# Fitting a nanobody to an archaeal DUF4258 protein

The surface this nanobody covers centers on the leucine-rich end of a helix and spreads over a short loop, neighboring strands and the start of the chain. It belongs to the target, a DUF4258 domain-containing protein from Archaea.

Target sequence: MEIIYDSHASGRLAERADQLGISIDDALGRVKETLLLGNVSKSKRSRRNLVYCKYFHDNTSFFVVCKRRGRRILIKTVIIKEGRE

Starting nanobody: EVQLQASGGGFVQPGGSLRLSCAASGAIFGILNMGWFRQAPGKEREFVSAIAADDADFHYYADSVKGRFTISRDNSKNTVYLQMNSLRAEDTATYYCAWLIQDRSGEYRWYWGQGTQVTVSS

In silico complex, binder last:
């Protein structure tokens, strides 16, 4: 399984993680954890995208919007929110 | 409709090994992920390990078990395994398997098996 970030997605992830005091290595690990353990639903904006969601003990929630193509997962965006959702 | 059957628990001394199995059956229209969780008496359920159904190299372990436990799967048998080595008293818990499965409607849901007891004691 190859994880590929869309052209701006990794930069936005790093910026948002920094704002919340989460290192980029930790944030990347949380994306993988969210893809394996998160609840999943279909995206309202695009029926071919999935949204994985997982809550973490530091009171943050990760939403990973992605598209699956064979053995590749294309990360469209990662949304990090404070609080449980 | 979907049924998960976990097995392989037992009584073992510290330093010993056990292999847990969890087989899925019923109305399964797709499998994304499979995982193991555990719960000791008086504690909250905690994550142990997870693996992607379509890539054995896409897996994750809780820090407390890394290097001692190995998750694997056999998709031809719809089965996930947990090899537990170098067992410690703190590994004593009821172990649950959980699978992220697509149902007939196309929705993805986490299904949970009944637990299997692992007891590590002298």
């Amino acid at each position: 399984m190859e994880i590929i970030y869309d052209s701006h997605a990794s930069g936005r992830l790093a910026e948002r993680a920094d704002q919340l005091g989460i290192s980029i290595d930790d944030a990347l690990g949380r994306v993988k954890e969210t893809l394996l353990l998160g609840n999943v639903s279909k995206s309202k904006r695009s029926r071919r995208n999935l949204v994985y969601c997982k809550y973490f003990h530091d009171n943050t929630s990760f939403f990973v919007v992605c598209k699956r193509r064979g053995r590749r997962i294309l990360i469209k965006t990662v949304i990090i929110k404070e609080g449980r959702e | 409709e979907v049924q998960l059957q976990a097995s392989g628990g037992g009584f073992v001394q510290p330093g010993g090994s056990l292999r847990l199995s969890c087989a899925a059956s019923g109305a399964i229209f797709g499998i994304l992920n499979m995982g193991w969780f555990r719960q000791a008496p008086g504690k909250e359920r905690e994550f142990v390990s997870a693996i992607a159904a379509d890539d054995a190299d896409f897996h994750y372990y809780a820090d407390s078990v890394k290097g001692r436990f190995t998750i694997s799967r056999d998709n031809s048998k719809n089965t996930v395994y947990l090899q537990m080595n170098s067992l410690r008293a703190e590994d004593t818990a009821t172990y649950y398997c959980a699978w992220l499965i697509q149902d007939r409607s196309g929705e993805y849901r986490w299904y949970w098996g009944q637990g299997t007891q692992v007891t590590v004691s002298s």

Residues are numbered sequentially along each chain, not by an antibody scheme. Each candidate makes substitutions in the running best nanobody, often in its binding loops (CDR1 to CDR3), and is compared with it. Every structure, and every gain or loss described here, is a computational estimate rather than a measurement.

## What do Ala52 to Leu and Phe58 to Tyr do together?

Predicted binding is far weaker. In the starting CDR2, Ala52 only grazes target Leu36, while Phe58 nestles among target Met1, Ile3, Lys32, Leu35 and Leu36. The candidate has no reliable pose. Leucine's bulk or tyrosine's hydroxyl could disturb this patch, but their effects cannot be separated.

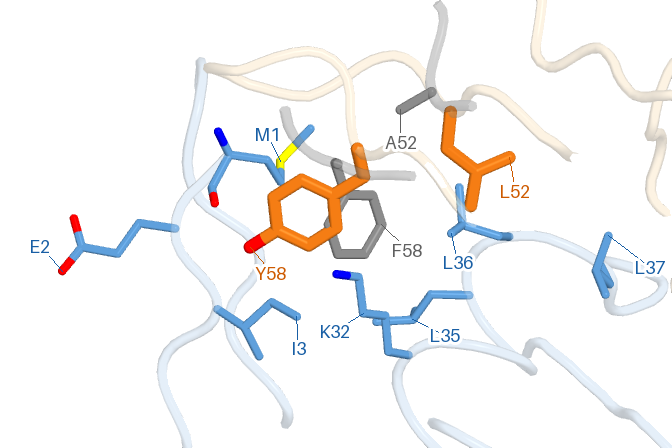
Ala52 to Leu and Phe58 to Tyr laid onto the earlier pose, with old side chains gray, new ones orange and target residues, including Met1, Ile3 and Leu36, blue. Each close-up shows one of several predicted models, with close polar atoms joined by dashes; the text follows the consensus of the predictions, so the two can differ.

## Does Ile51 to Val make a difference?

The candidate is superior by the score and becomes the running best. This CDR2 position only brushes target Leu36, with either side chain. Elsewhere, binder Ala50 loses its packing against target Leu37, as does binder Trp110 against target Asn39. The contacts do not explain the gain.

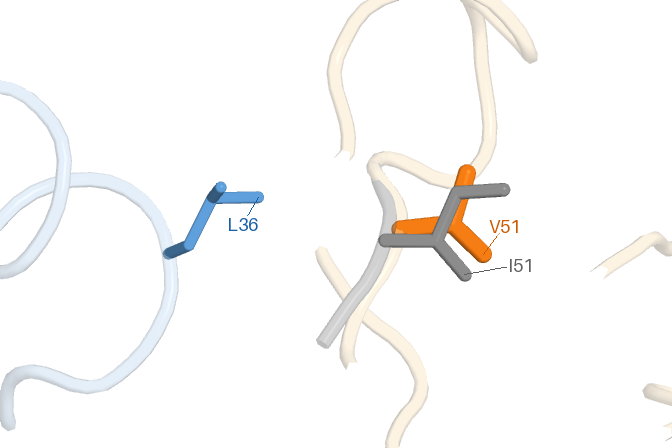
Ile51 to Val beside target Leu36.

## How do Ala52 to Leu and Tyr108 to Ser fare?

The calculation strongly disfavors the pair. Ala52 lies just within reach of target Met1 and Leu36, and Tyr108 in CDR3 rests against target Val40. No dependable pose emerges afterward. Crowding in CDR2, loss of the aromatic ring in CDR3, or both could be responsible.

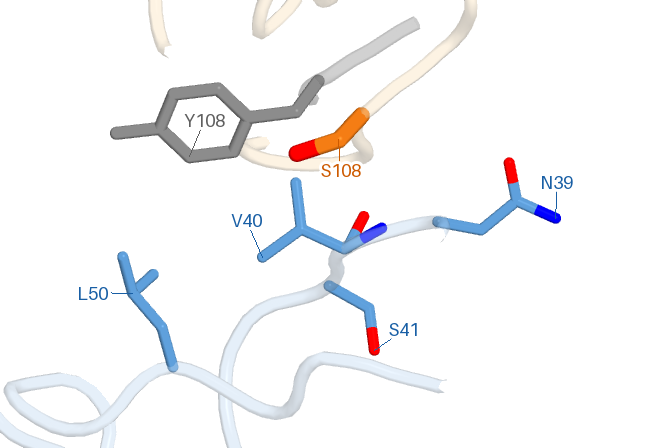
Tyr108 to Ser laid onto the earlier pose, near target Val40 and Leu50.

## What happens with Phe58 to Trp?

This candidate is expected to be a much weaker binder. Phe58 fits among the target's Met1, Ile3 and helix side chains, whereas the tryptophan version cannot be placed with confidence. Both residues are aromatic, so the likely difficulty is the size and shape of the double ring.

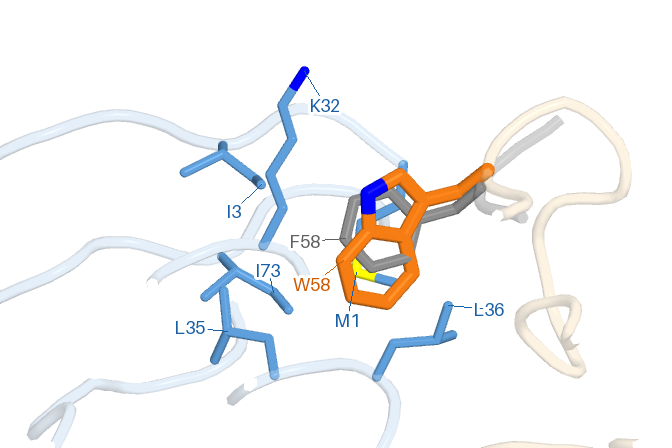
Phe58 to Trp among target Met1, Ile3, Lys32, Leu35 and Leu36.

## What is the effect of Asn33 to Ile?

The predicted effect is strongly negative. Asn33 in CDR1 leans on target Leu36 and hydrogen-bonds to the backbone of target Leu35 and Leu36. Helix ends often expose backbone groups that need polar partners. Isoleucine's side chain cannot serve as one, which may be why the pose becomes uncertain.

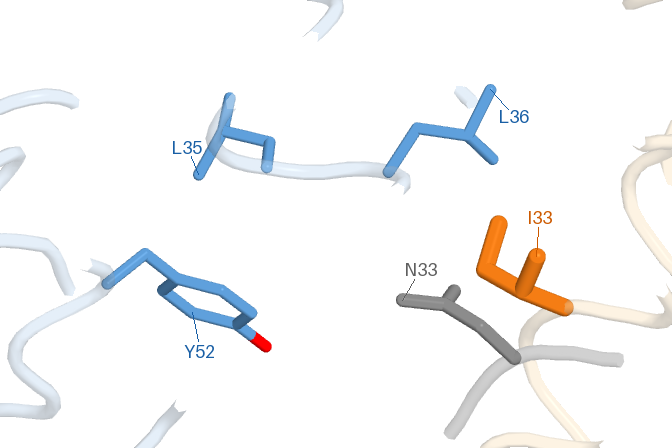
Asn33 to Ile near target Leu35, Leu36 and Tyr52.

## How does Phe58 to Gln compare?

It is far inferior by the score. Glutamine puts a flexible, polar amide in place of the ring that covers target Ile3, Leu35 and their neighbors. That is probably a poor match for a greasy patch, though there is no trustworthy pose to confirm it.

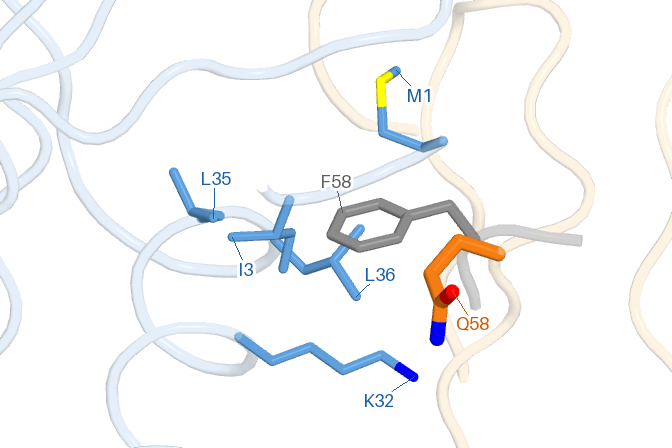
Phe58 to Gln laid onto the earlier pose, with target Met1, Ile3 and Leu35.

## What comes of Ala52 to Tyr with Asp54 to Ser?

Predicted binding is much weaker. Both substitutions lie in CDR2, where Asp54 forms a salt bridge with target Arg68 and Ala52 lightly touches target Met1 and Leu36. Serine removes the charge, and tyrosine adds a ring that may not fit. Either could account for the unresolved pose.

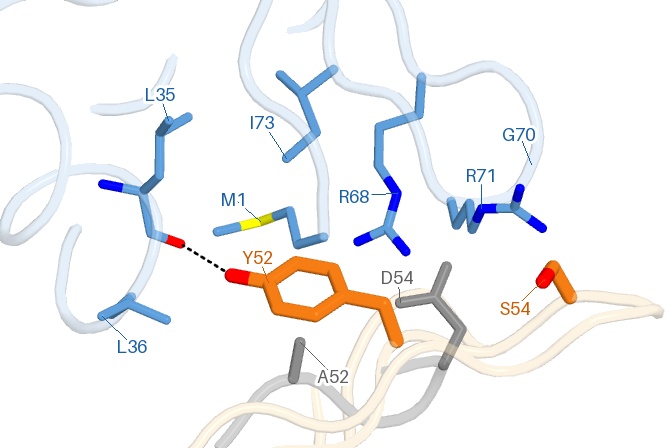
Ala52 to Tyr and Asp54 to Ser near target Met1, Leu36 and Arg68.

## What does Leu100 to Gln change?

The candidate is disfavored by the calculation. Leu100 in CDR3 makes a hydrophobic contact with Val40 on a target strand. Glutamine is roughly as large but polar, so it presumably suits valine less well. Its own contacts cannot be assigned reliably.

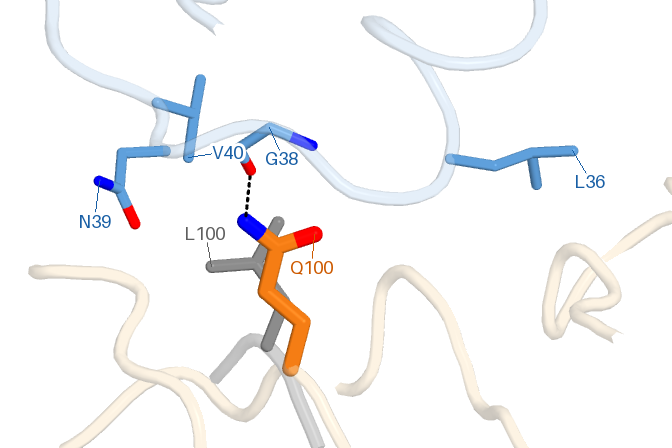
Leu100 to Gln beside target Gly38, Asn39 and Val40.

## Where does Tyr108 to Leu lead?

It leads to a large negative predicted effect. Tyr108 lies against target Val40, and with leucine the complex has no convincing arrangement. Hydrophobic character alone seems insufficient at this CDR3 position, where the ring's reach or flat face may matter.

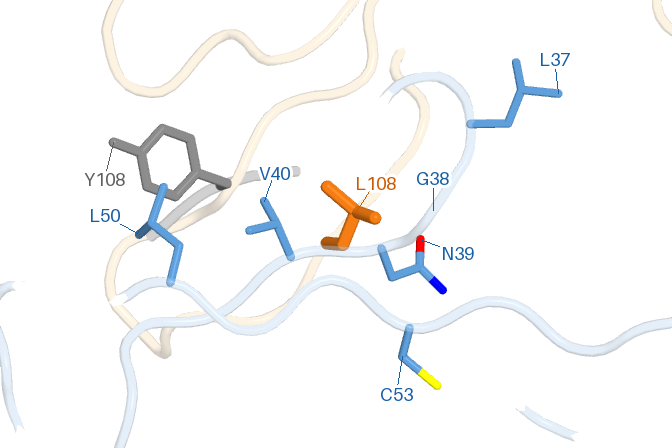
Tyr108 to Leu laid onto the earlier pose, near target Asn39, Val40 and Leu50.

## What about Ala52 to Leu with Asp54 to Glu?

By the score, this pair is far inferior. Glutamate keeps the charge that Asp54 offers target Arg68 but holds it farther out, while leucine adds bulk near target Met1 and Leu36. The pose is again uncertain. Enlarging Ala52 is a recurring suspect, although it is not tested alone.

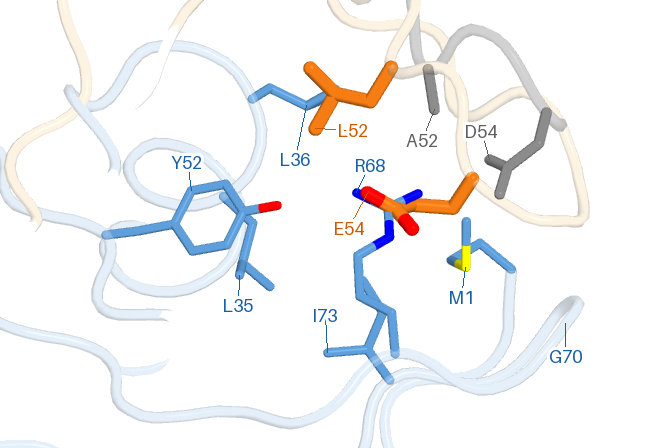
Ala52 to Leu and Asp54 to Glu laid onto the earlier pose, with target Met1, Leu36 and Arg68.

## How do Leu100 to Val and Tyr108 to Ala play out?

The result is expected to be a far weaker binder. Both original CDR3 side chains press on target Val40, and both replacements are shorter. They plausibly leave that valine poorly covered, but no firm pose shows this, and neither substitution can be singled out.

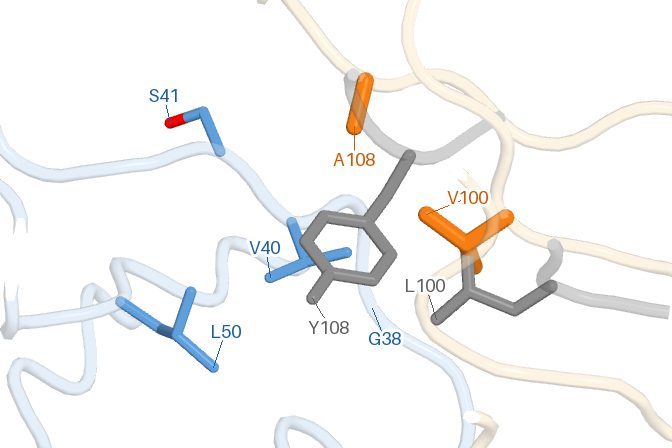
Leu100 to Val and Tyr108 to Ala around target Val40 and Leu50.

## What follows from Leu100 to Glu?

The calculation heavily disfavors it. A negative charge replaces the hydrocarbon next to target Val40, and the nanobody's placement becomes doubtful. Stripping water from a charged group is costly, which may explain why glutamate fares worse than neutral glutamine here.

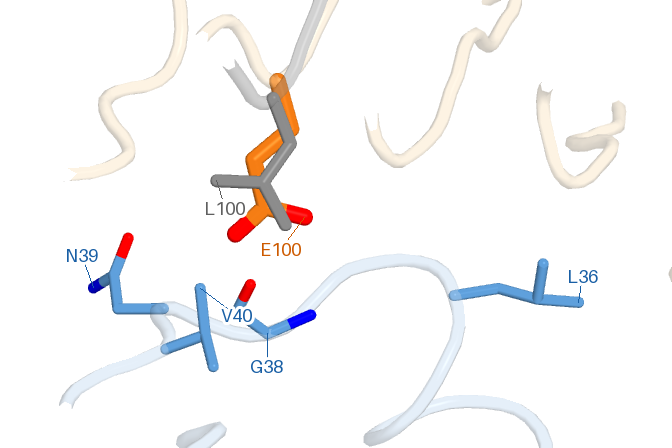
Leu100 to Glu near target Gly38, Asn39 and Val40.

## Does Asp55 to Gly matter?

Yes, predicted binding is far weaker. Asp55 in CDR2 sits against target Met1, hydrogen-bonds to its backbone and forms a salt bridge with target Arg71. Glycine has no side chain for these jobs and may also loosen the loop, consistent with the lack of a well-defined pose.

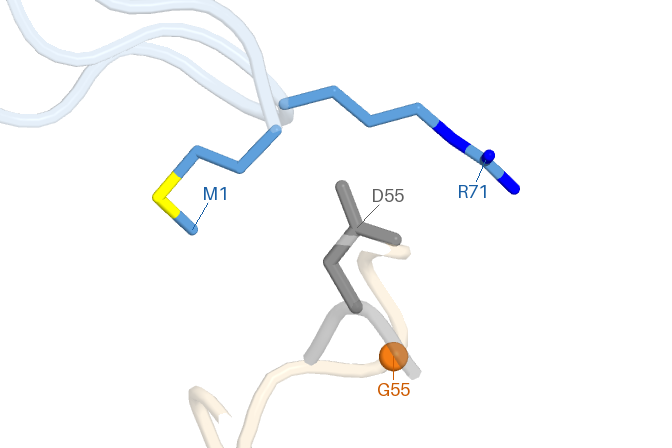
Asp55 to Gly with target Met1 and Arg71.

## What results from Gln102 to Glu and Tyr108 to Ile?

The predicted effect is negative. Within CDR3, Gln102 has no lasting contact with the target, while Tyr108 meets target Val40. Losing the ring is a plausible cause, but the added charge could also contribute. With the pose unsettled, contacts cannot explain why the setback is milder than for Tyr108 to Leu.

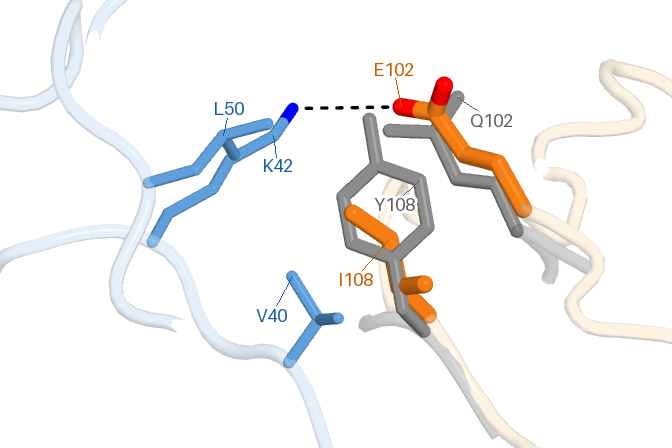
Gln102 to Glu and Tyr108 to Ile near target Val40, Lys42 and Leu50.

## How does Ala50 to Val with Gly106 to Gln turn out?

The calculation favors this candidate, and both substitutions join Val51 in the running best. In CDR2, Ala50 only skims target Leu37, whereas Val50 packs against target Leu36 and Leu37. Position 106 in CDR3 stays in marginal contact with target Lys42. Valine's fuller cover of the helix leucines is the more visible explanation, though no candidate isolates it.

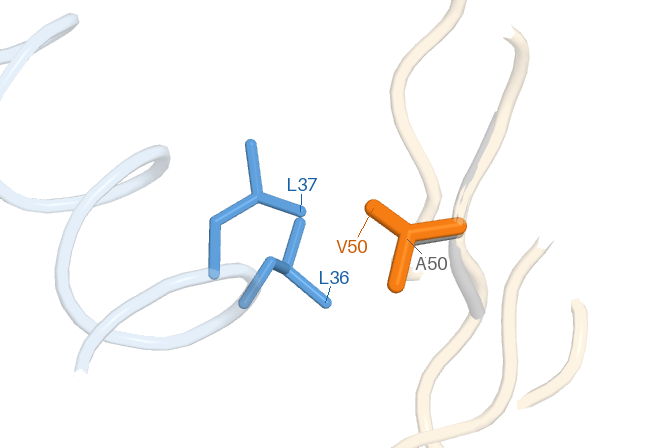
Ala50 to Val beside target Leu36 and Leu37.

## What does Phe58 to Gly do?

The candidate is expected to be a much weaker binder. Glycine removes the whole side chain that spans target Met1, Ile3, Lys32, Leu35 and Leu36, and no credible pose remains. Together with the tryptophan and glutamine results, this suggests a site that needs nonpolar bulk of a particular size.

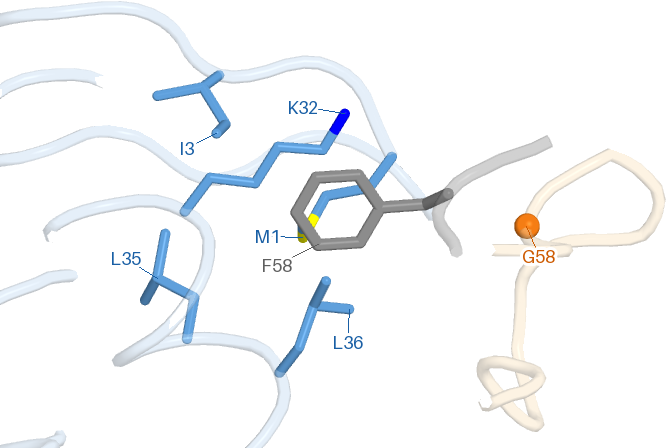
Phe58 to Gly among target Met1, Ile3, Lys32, Leu35 and Leu36.

## What is the outcome of Asp54 to Tyr?

Predicted binding is stronger, so Tyr54 enters the running best. Asp54 has a salt bridge with target Arg68 and a hydrogen bond from its own backbone to target Arg71. Tyrosine trades these for packing against target Met1, Arg68 and Ile73, while binder Leu32 loses its contact with that same Arg68. A broad ring lying on these side chains may be worth more than a charge pair that competes with water.

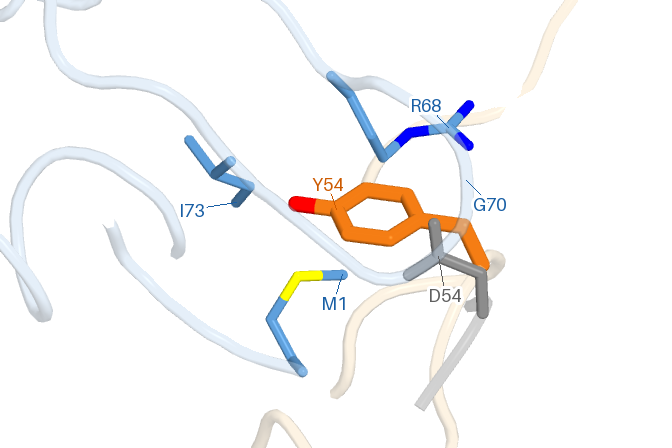
Asp54 to Tyr with target Met1, Arg68 and Ile73.

## What do Asn33 to His and Asp55 to Gln bring?

The pair is far inferior by the score and is not kept. Asn33 hydrogen-bonds to the target backbone at Leu35 and Leu36, and Asp55 does so at Met1. Both replacements are polar but larger, and may miss the geometry these bonds require. The pose is unreliable, and the individual effects are unknown.

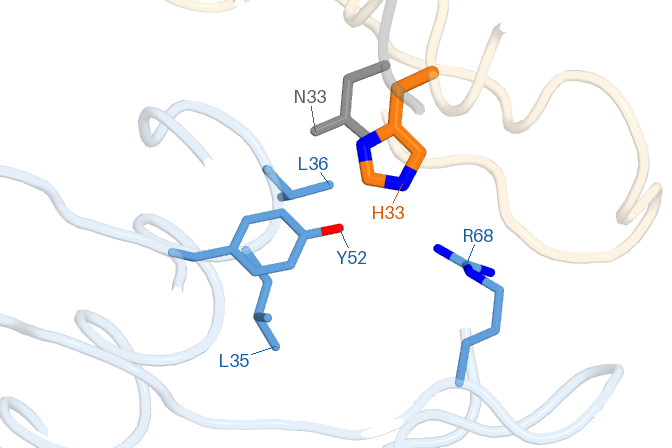
Asn33 to His near target Leu35, Leu36, Tyr52 and Arg68.

## The design with Val50, Val51, Tyr54 and Gln106

The overall best carries Ala50 to Val, Ile51 to Val, Asp54 to Tyr and Gly106 to Gln. It is far superior to the start by the score, and its interface is predicted with confidence.

Final nanobody: EVQLQASGGGFVQPGGSLRLSCAASGAIFGILNMGWFRQAPGKEREFVSVVAAYDADFHYYADSVKGRFTISRDNSKNTVYLQMNSLRAEDTATYYCAWLIQDRSQEYRWYWGQGTQVTVSS

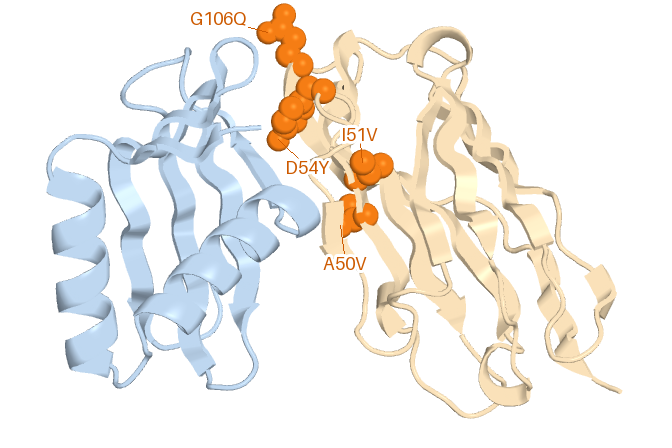
The final complex, with the target pale blue, the binder pale orange and side chains that differ from the start as orange spheres.

## What this target wants from a binder

The predictions favor closely fitted nonpolar cover around the target helix. That means phenylalanine at binder position 58 and, apparently, valine at 50. Nearby, tyrosine is preferred to aspartate at 54, and valine to isoleucine at 51. Binder Phe47, His59, Tyr60 and Trp110 also contact the helix or the residues just after it, but their preferences are untested.

The favored designs keep the binder's short polar Asn33 and Asp55 for hydrogen bonds to the target backbone. They also keep hydrophobic Leu100 and aromatic Tyr108 over target Val40, with the tyrosine reaching target Leu50 in the final model.

On the binder, the calculations argue against enlarging, removing or adding polarity to the Phe58 side chain, replacing Asn33 or Asp55, putting a polar or charged group at 100, and losing the ring at 108. Bulk at 52 also looks risky, although that evidence comes only from paired substitutions.